# Recognition of a clostridial DUF4304 protein by a minibinder

The target is a DUF4304 domain-containing protein from Clostridia, and the sequence shown may represent a single domain.

Target sequence: MKHYKSWSGLKKQLTELLCEPLKYRITYFLTRYHKVHNSYGRASIRLDGKELVIFSWTAAYKQEHDVYNRWKETGEWDYNAPELKRKWNQEATLSDYDFLKAATDFLQLSIEEALESENYLIRVFAIMDKRVGKRTLEAISESEEYKSYPSWVRQFYELRLGISLCR

Its binding site combines a helical stretch, bearing W57, T58, Y61, K62, E64, H65 and Y68, with a loop that includes Y33, K35, V36 and H37. Nearby strands supply R42 and S56. A 79-residue minibinder addresses this surface with two strands, a loop and a helix.

Starting binder sequence: GPPIYYDDVFVTIRKEGEEELSHPPSMFRGLSAKQIREDLEIILKADYGERVRLEITVESSEKNGKPVANVDVNITDPQ

Backbone model:
């Protein structure tokens, strides 16, 4: 039987993988809403205490709204429709459950697979990871592909490149 | 008497400058108006800020003899 990890364990593993300059600056945050009638919450990635991106129940509601509208037109009730997944990736319409899933999946991937993931949140974890060395960061900087990423993703690439390449 | 527990809950969320969101979210099925209001207050203040003003209106209707909640939420930034 597969045992699900606690948030404290997952947070520790993610934090240990952060590159040294970010280890005490990047914080992964998760809280649960007390007294609601189901288990919803809010996750975020913080830099020096400032929330750079938030993953909350409102995103889950927006996703359900999109799935419902698509179903009205297509007859398919599908949270995995590729066009919806792309939209949510682009807009950061990702919930606290999406954050936990992405973090769990990231820990199961090689760093090379993580950098190539279709899930932008996994790419965010990867670009901050200590296993991404200077040669790889130089190649990323030169290709400039990251500049086409949505701003919520691109800011993490710019952070890492700025700290590790000193430019 | 006992509260009404709704079979279907239709939620519309409005905030000026944002796209209106309207669909029946499964997460509110089986709740009373008080429980729906309590949950929305907590969740939306956490997401939009503790100081936002929330106007939450729950109107009862019926579909095939079963209770339906129509919930309007208006979110206003603090002054």
């Amino acid at each position: 039987m597969k045992h699900y990890k606690s948030w404290s364990g997952l947070k520790k593993q993610l934090t240990e993988l952060l590159c040294e300059p970010l280890k005490y600056r990047i914080t992964y945050f998760l809280t649960r809403y007390h007294k609601v009638h189901n288990s919803y919450g809010r996750a975020s990635i913080r830099l020096d205490g400032k929330e750079l991106v938030i993953f909350s129940w409102t995103a889950a509601y927006k996703q359900e709204h999109d799935v419902y509208n698509r179903w009205k037109e297509t007859g398919e009730w599908d949270y995995n429709a590729p066009e919806l997944k792309r939209k949510w990736n682009q807009e950061a319409t990702l919930s606290d459950y999406d954050f936990l899933k992405a973090a769990t999946d990231f820990l199961q991937l090689s760093i090379e697979e993580a950098l190539e993931s279709e899930n932008y949140l996994i790419r965010v974890f990867a670009i901050m990871d200590k296993r991404v060395g200077k040669r790889t960061l130089e190649a990323i900087s030169e290709s400039e592909e990251y500049k086409s990423y949505p701003s919520w993703v691109r800011q993490f690439y710019e952070l890492r490149l700025g700290i590790s390449l000193c430019r | 008497g006992p509260p009404i527990y709704y079979d279907d809950v239709f939620v519309t969320i409005r905030k000026e400058g944002e796209e209106e969101l309207s669909h029946p979210p499964s997460m509110f099925r089986g709740l009373s108006a008080k429980q729906i209001r309590e949950d929305l207050e907590i969740i939306l203040k956490a997401d939009y800020g503790e100081r936002v003003r929330l106007e939450i209106t729950v109107e009862s209707s019926e579909k095939n003899g079963k209770p339906v909640a129509n919930v309007d939420v208006n979110i206003t930034d603090p002054q």

All structures here are models, and the binding effects estimated from them have not been tested by experiment. Each design is built on and compared with the current lead, initially the starting binder.

## 1. S22->Y + D47->Y

The double mutation S22->Y + D47->Y is predicted to destabilize the complex, and is dropped. In the starting binder, S22 on the second strand hydrogen-bonds through its backbone to target H65. Binder D47, on the first helix, forms a salt bridge with target R42 and hydrogen bonds to S56 and T58. The variant has no reliable docking mode, and the two tyrosines cannot be judged separately.

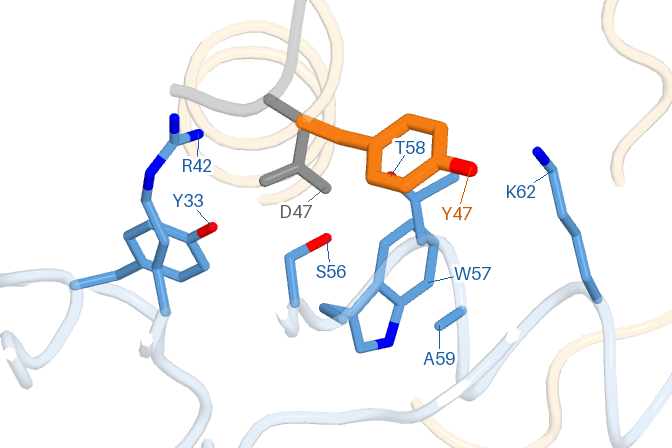
D47->Y is overlaid on the earlier pose near target R42, S56 and T58, with the old side chain gray, the new one orange and target residues blue. Dashes in these pictures mark polar contacts in a single prediction; the text goes by what most predictions agree on, which may be fewer bonds.

## 2. D47->S

On its own, D47->S is expected to reduce affinity, so aspartate stays. The model no longer places the binder with confidence. Serine can hydrogen-bond but is shorter and uncharged, and probably cannot replace a carboxylate that engages target R42, S56 and T58 together.

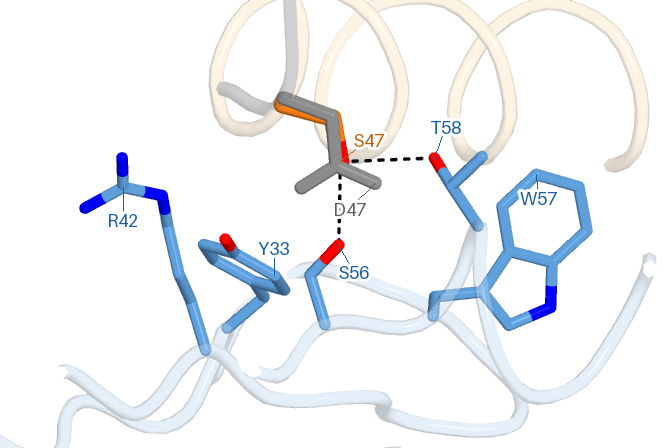
D47->S is shown with target R42, S56 and T58.

## 3. D39->Y

D39->Y is computed to be roughly neutral, leaving the current lead in place. From the binder's helix, D39 packs against target V36 and H37 and hydrogen-bonds to both the backbone and side chain of H37. Tyrosine retains only the V36 contact, while binder L31 and Q35 also lose touch with H37. The contacts do not explain why these losses cost so little.

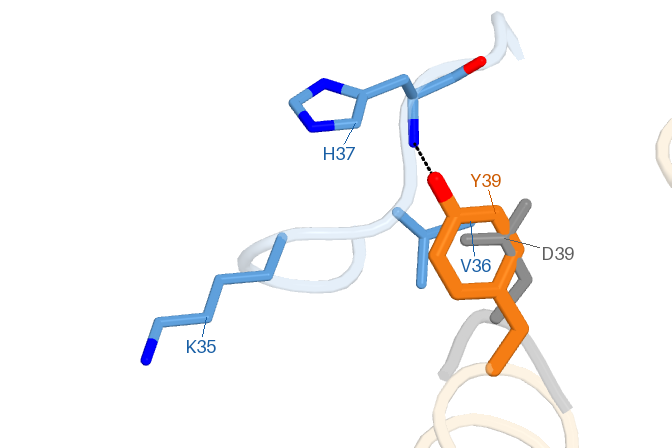
D39->Y is shown beside target K35, V36 and H37.

## 4. D39->H

With D39->H, the design is expected to be a weaker binder and is set aside. The aspartate's bonds to target H37 give way to an uncertain pose. Lost hydrogen bonding cannot be the whole explanation, since tyrosine gives up the same bonds with little effect.

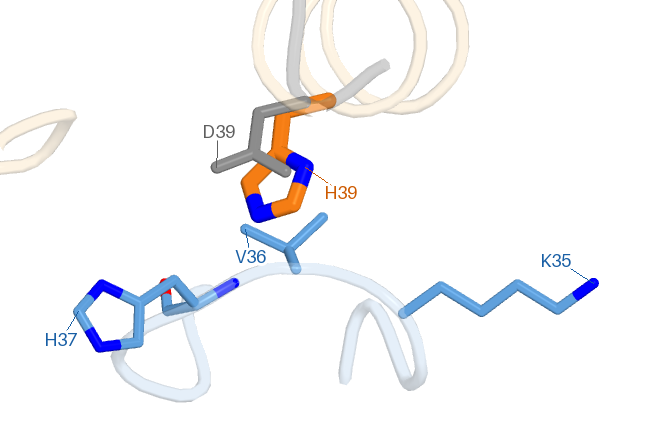
D39->H is shown with target K35, V36 and H37.

## 5. L21->Q

L21->Q is computed to be unfavorable and is not kept. Binder L21, on the second strand, lies against target Y61, K62 and H65, whereas the glutamine variant has no dependable pose. A polar amide is probably a poorer match than leucine for these rings and the hydrocarbon portion of the lysine.

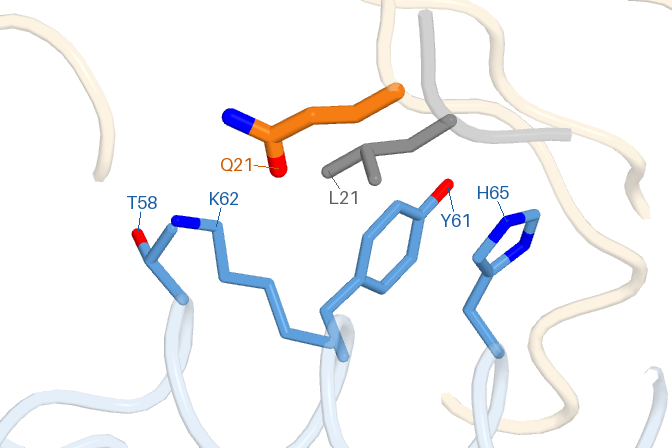
L21->Q is shown among target Y61, K62 and H65.

## 6. H23->A

H23->A is predicted to stabilize the complex greatly, and this design becomes the current lead. Binder H23, also on the second strand, packs against target Y61, E64, H65 and Y68. Alanine keeps all but Y68, which binder F10 now contacts. The backbones of binder A23 and L21 both gain hydrogen bonds to target Y61, suggesting that a small side chain lets the strand settle closer to the target helix.

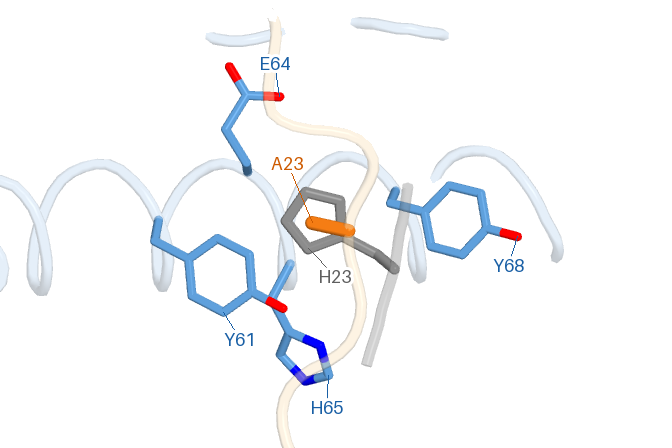
H23->A is shown against target Y61, E64, H65 and Y68.

## 7. V11->D + R29->A

Together, V11->D + R29->A are expected to reduce affinity sharply, and neither is retained. Binder V11, on the first strand, packs against target Y61 and hydrogen-bonds to it through the backbone; binder R29, in a loop, has no persistent target contact. The variant cannot be placed reliably. A charge against the tyrosine ring is a plausible cause, but an indirect effect of removing the arginine cannot be excluded.

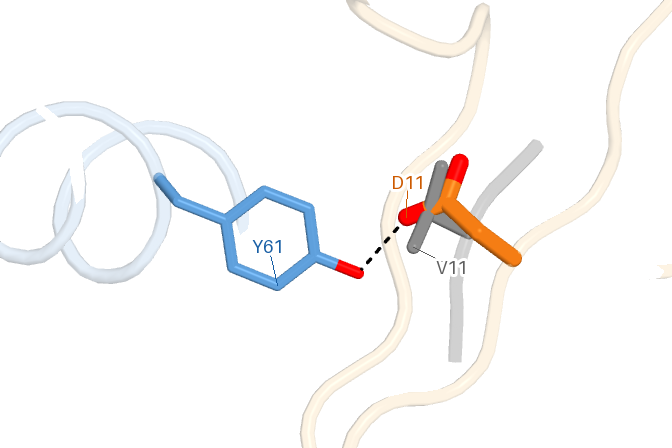
V11->D is shown next to target Y61.

## 8. I13->L

I13->L is expected to enhance affinity and is carried forward. In the current lead, binder I13 on the first strand touches target W57 and Y61; leucine touches only Y61. Elsewhere, binder M27 gains packing with target N38 and binder D47 with target Y33, while binder E38 leaves target H37. Moving the side-chain branch may let the surrounding interface fit better without sacrificing hydrophobic character.

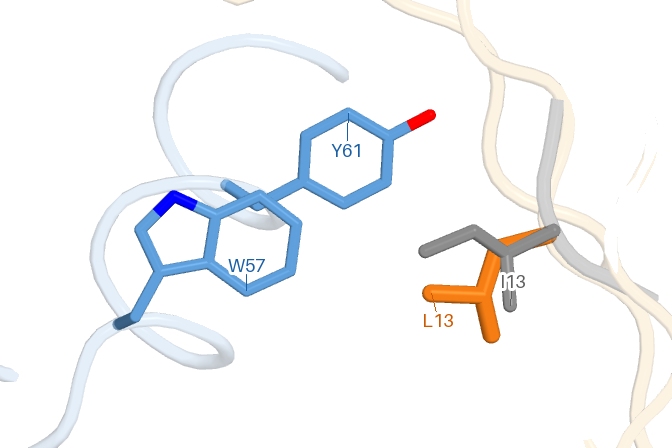
I13->L is shown with target W57 and Y61.

## 9. D47->N

D47->N is computed to be strongly unfavorable and is discarded. Asparagine at this helix position hydrogen-bonds to target S56 and T58, but loses the salt bridge to R42 and the bonds to Y33 and the T58 backbone. Binder M27 and Y48 also lose packing contacts. Because asparagine nearly matches aspartate in shape, the result points to the negative charge, in agreement with D47->S.

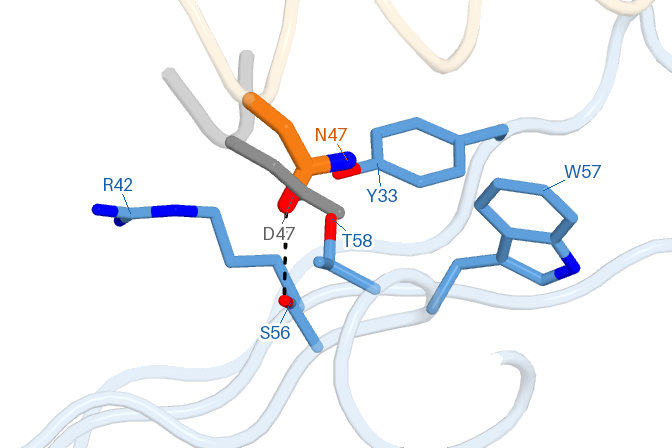
D47->N is shown with target Y33, R42, S56 and T58.

## 10. Y48->D

Y48->D is predicted to destabilize the complex, so the current lead stands. Binder Y48, on the helix, rests against target T58, whereas aspartate makes no lasting contact. Neighboring binder D47 loses its packing on target Y33, among other shifts. The lost ring surface, or a second negative charge beside D47, may be responsible.

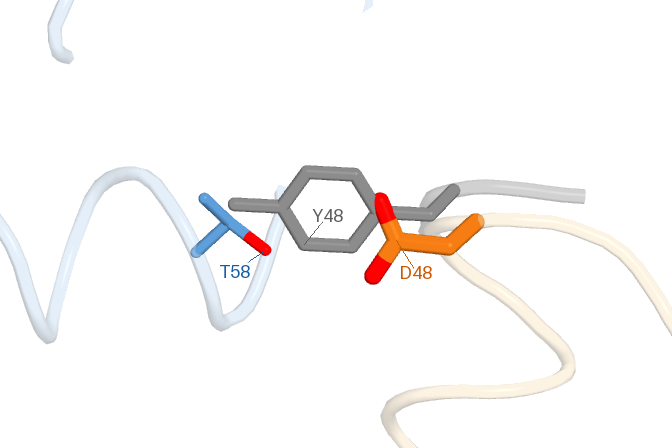
Y48->D is shown near target T58.

## 11. D39->L

The D39->L design is expected to be a much weaker binder and is not adopted. Leucine loses the aspartate's hold on target V36 and H37 and only grazes target Y33, K35 and S39. Binder A23 also loses its backbone bond to target Y61. Leucine may sit poorly against this loop, although the tolerance of tyrosine in an earlier lead rules out a simple requirement for charge.

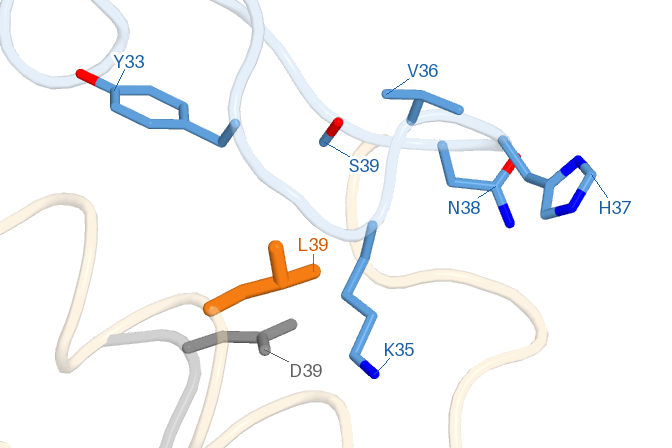
D39->L is shown beside target Y33, K35, V36, H37 and S39.

## 12. E19->A + Y48->K

E19->A + Y48->K is predicted to destabilize the complex severely, and the pair is dropped. In the current lead, binder E19 hydrogen-bonds from a loop to target H65, and binder Y48 packs against target T58. With both replaced, no convincing pose emerges. The result echoes Y48->D, but the effect cannot be assigned to either mutation.

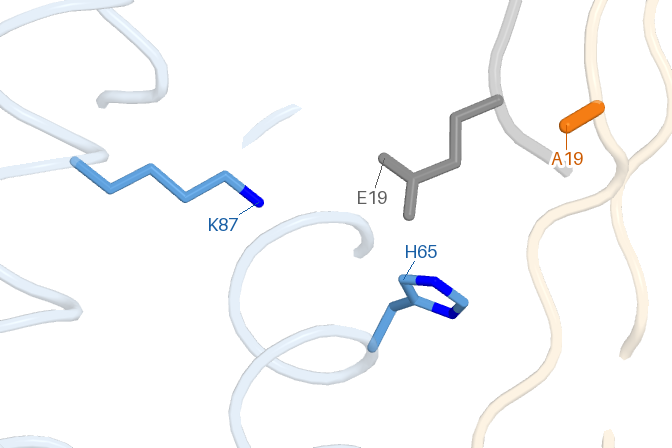
E19->A is shown with target H65 and K87.

## 13. Q35->M + I43->H

The helix mutations Q35->M + I43->H are computed to be favorable, and both enter the current lead. Methionine, like glutamine, packs against target H37. Histidine keeps the isoleucine's contacts with target Y33, V36 and W57 and adds Y40. Binder E38 and I42 gain packing on target H37 and Y33, respectively, though the hydrogen bonds from binder E19 to target H65 and binder D47 to target Y33 disappear. A ring may suit this aromatic pocket, but either mutation could account for the gain.

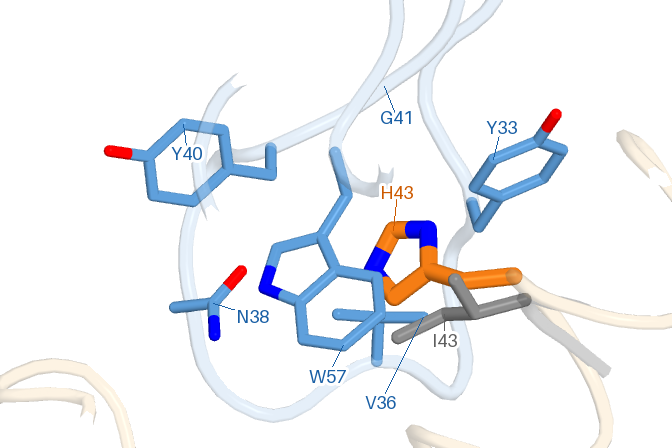
I43->H is shown among target Y33, V36, Y40 and W57.

## 14. M35->Y

M35->Y is expected to reduce affinity substantially, so methionine remains. Both side chains reach from the binder's helix to target H37. Farther away, binder S26 gains a hydrogen bond to target E64, while binder P25 and D47 lose packing on target Y61 and T58. The local contact does not explain the outcome; the rigid ring may shift how the whole binder sits.

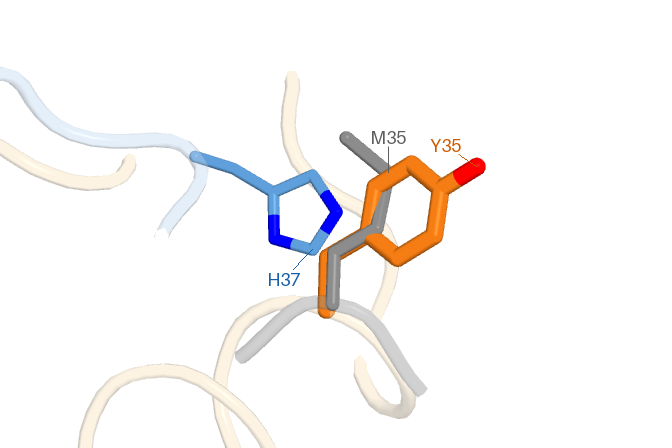
M35->Y is shown against target H37.

## 15. E38->V

E38->V is computed to be highly unfavorable and is not carried forward. Binder E38 packs against target H37, and the valine variant has no well-defined pose. Since an earlier lead manages without this contact, valine's weaker preference for helices may also matter.

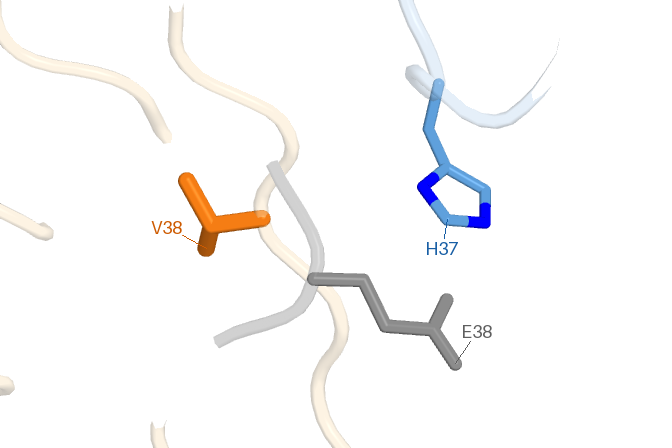
E38->V is overlaid on the earlier pose beside target H37.

## 16. A23->K

A23->K is predicted to destabilize the complex markedly, and alanine is retained. Binder A23 packs against target Y61, E64 and H65, but lysine only brushes Y61, H65 and Y68 and forms no salt bridge with E64. Binder F10 and P25 lose their contacts with target Y68 and Y61. Together with H23->A, this suggests that the strand has little room for a large side chain here.

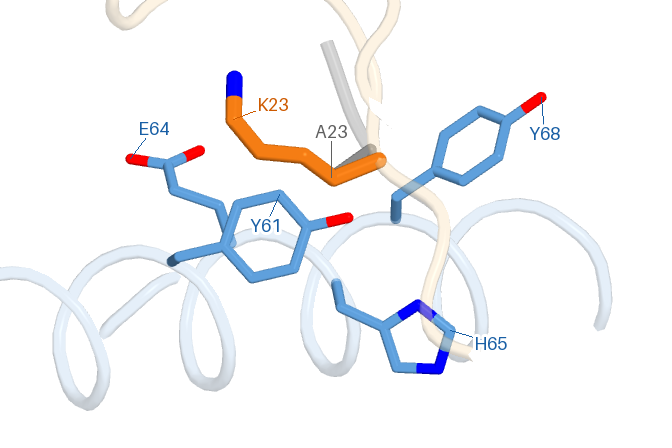
A23->K is shown with target Y61, E64, H65 and Y68.

## What the target wants from a binder

The best design overall is design 13, which carries I13->L + H23->A + Q35->M + I43->H. It has a confidently modeled interface and is expected to be a much stronger binder than the starting sequence.

Final binder sequence: GPPIYYDDVFVTLRKEGEEELSAPPSMFRGLSAKMIREDLEIHLKADYGERVRLEITVESSEKNGKPVANVDVNITDPQ

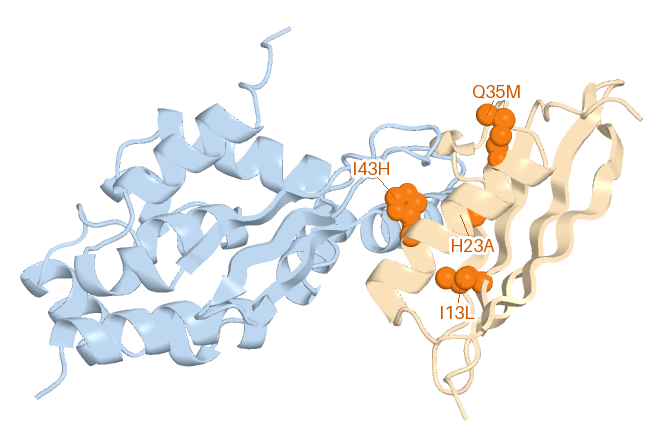
The final complex is shown with the target pale blue, the binder pale orange and the side chains that differ from the start as orange spheres.

Against the target helix, the predictions favor nonpolar strand residues. Binder V11, L13 and L21 pack around target Y61, while a small alanine at binder position 23 appears to allow close approach. Binder F10 and P24 cover target Y68, and binder M27, F28, L40 and L44 gather around target W57.

On the binder's helix, they favor aspartate at 47, paired with target R42 and hydrogen-bonded to S56 and T58. Binder M35, E38 and D39 meet target H37, and binder H43 lies among the target's aromatic rings, though M35 and H43 are supported as an improvement only jointly. Tyrosine at binder position 39 is about neutral in the starting background.

The predictions disfavor removing the charge at binder position 47, bulk at 23 and a polar amide at 21. They also argue against histidine or leucine at 39, tyrosine at 35, valine at 38 and aspartate at 48.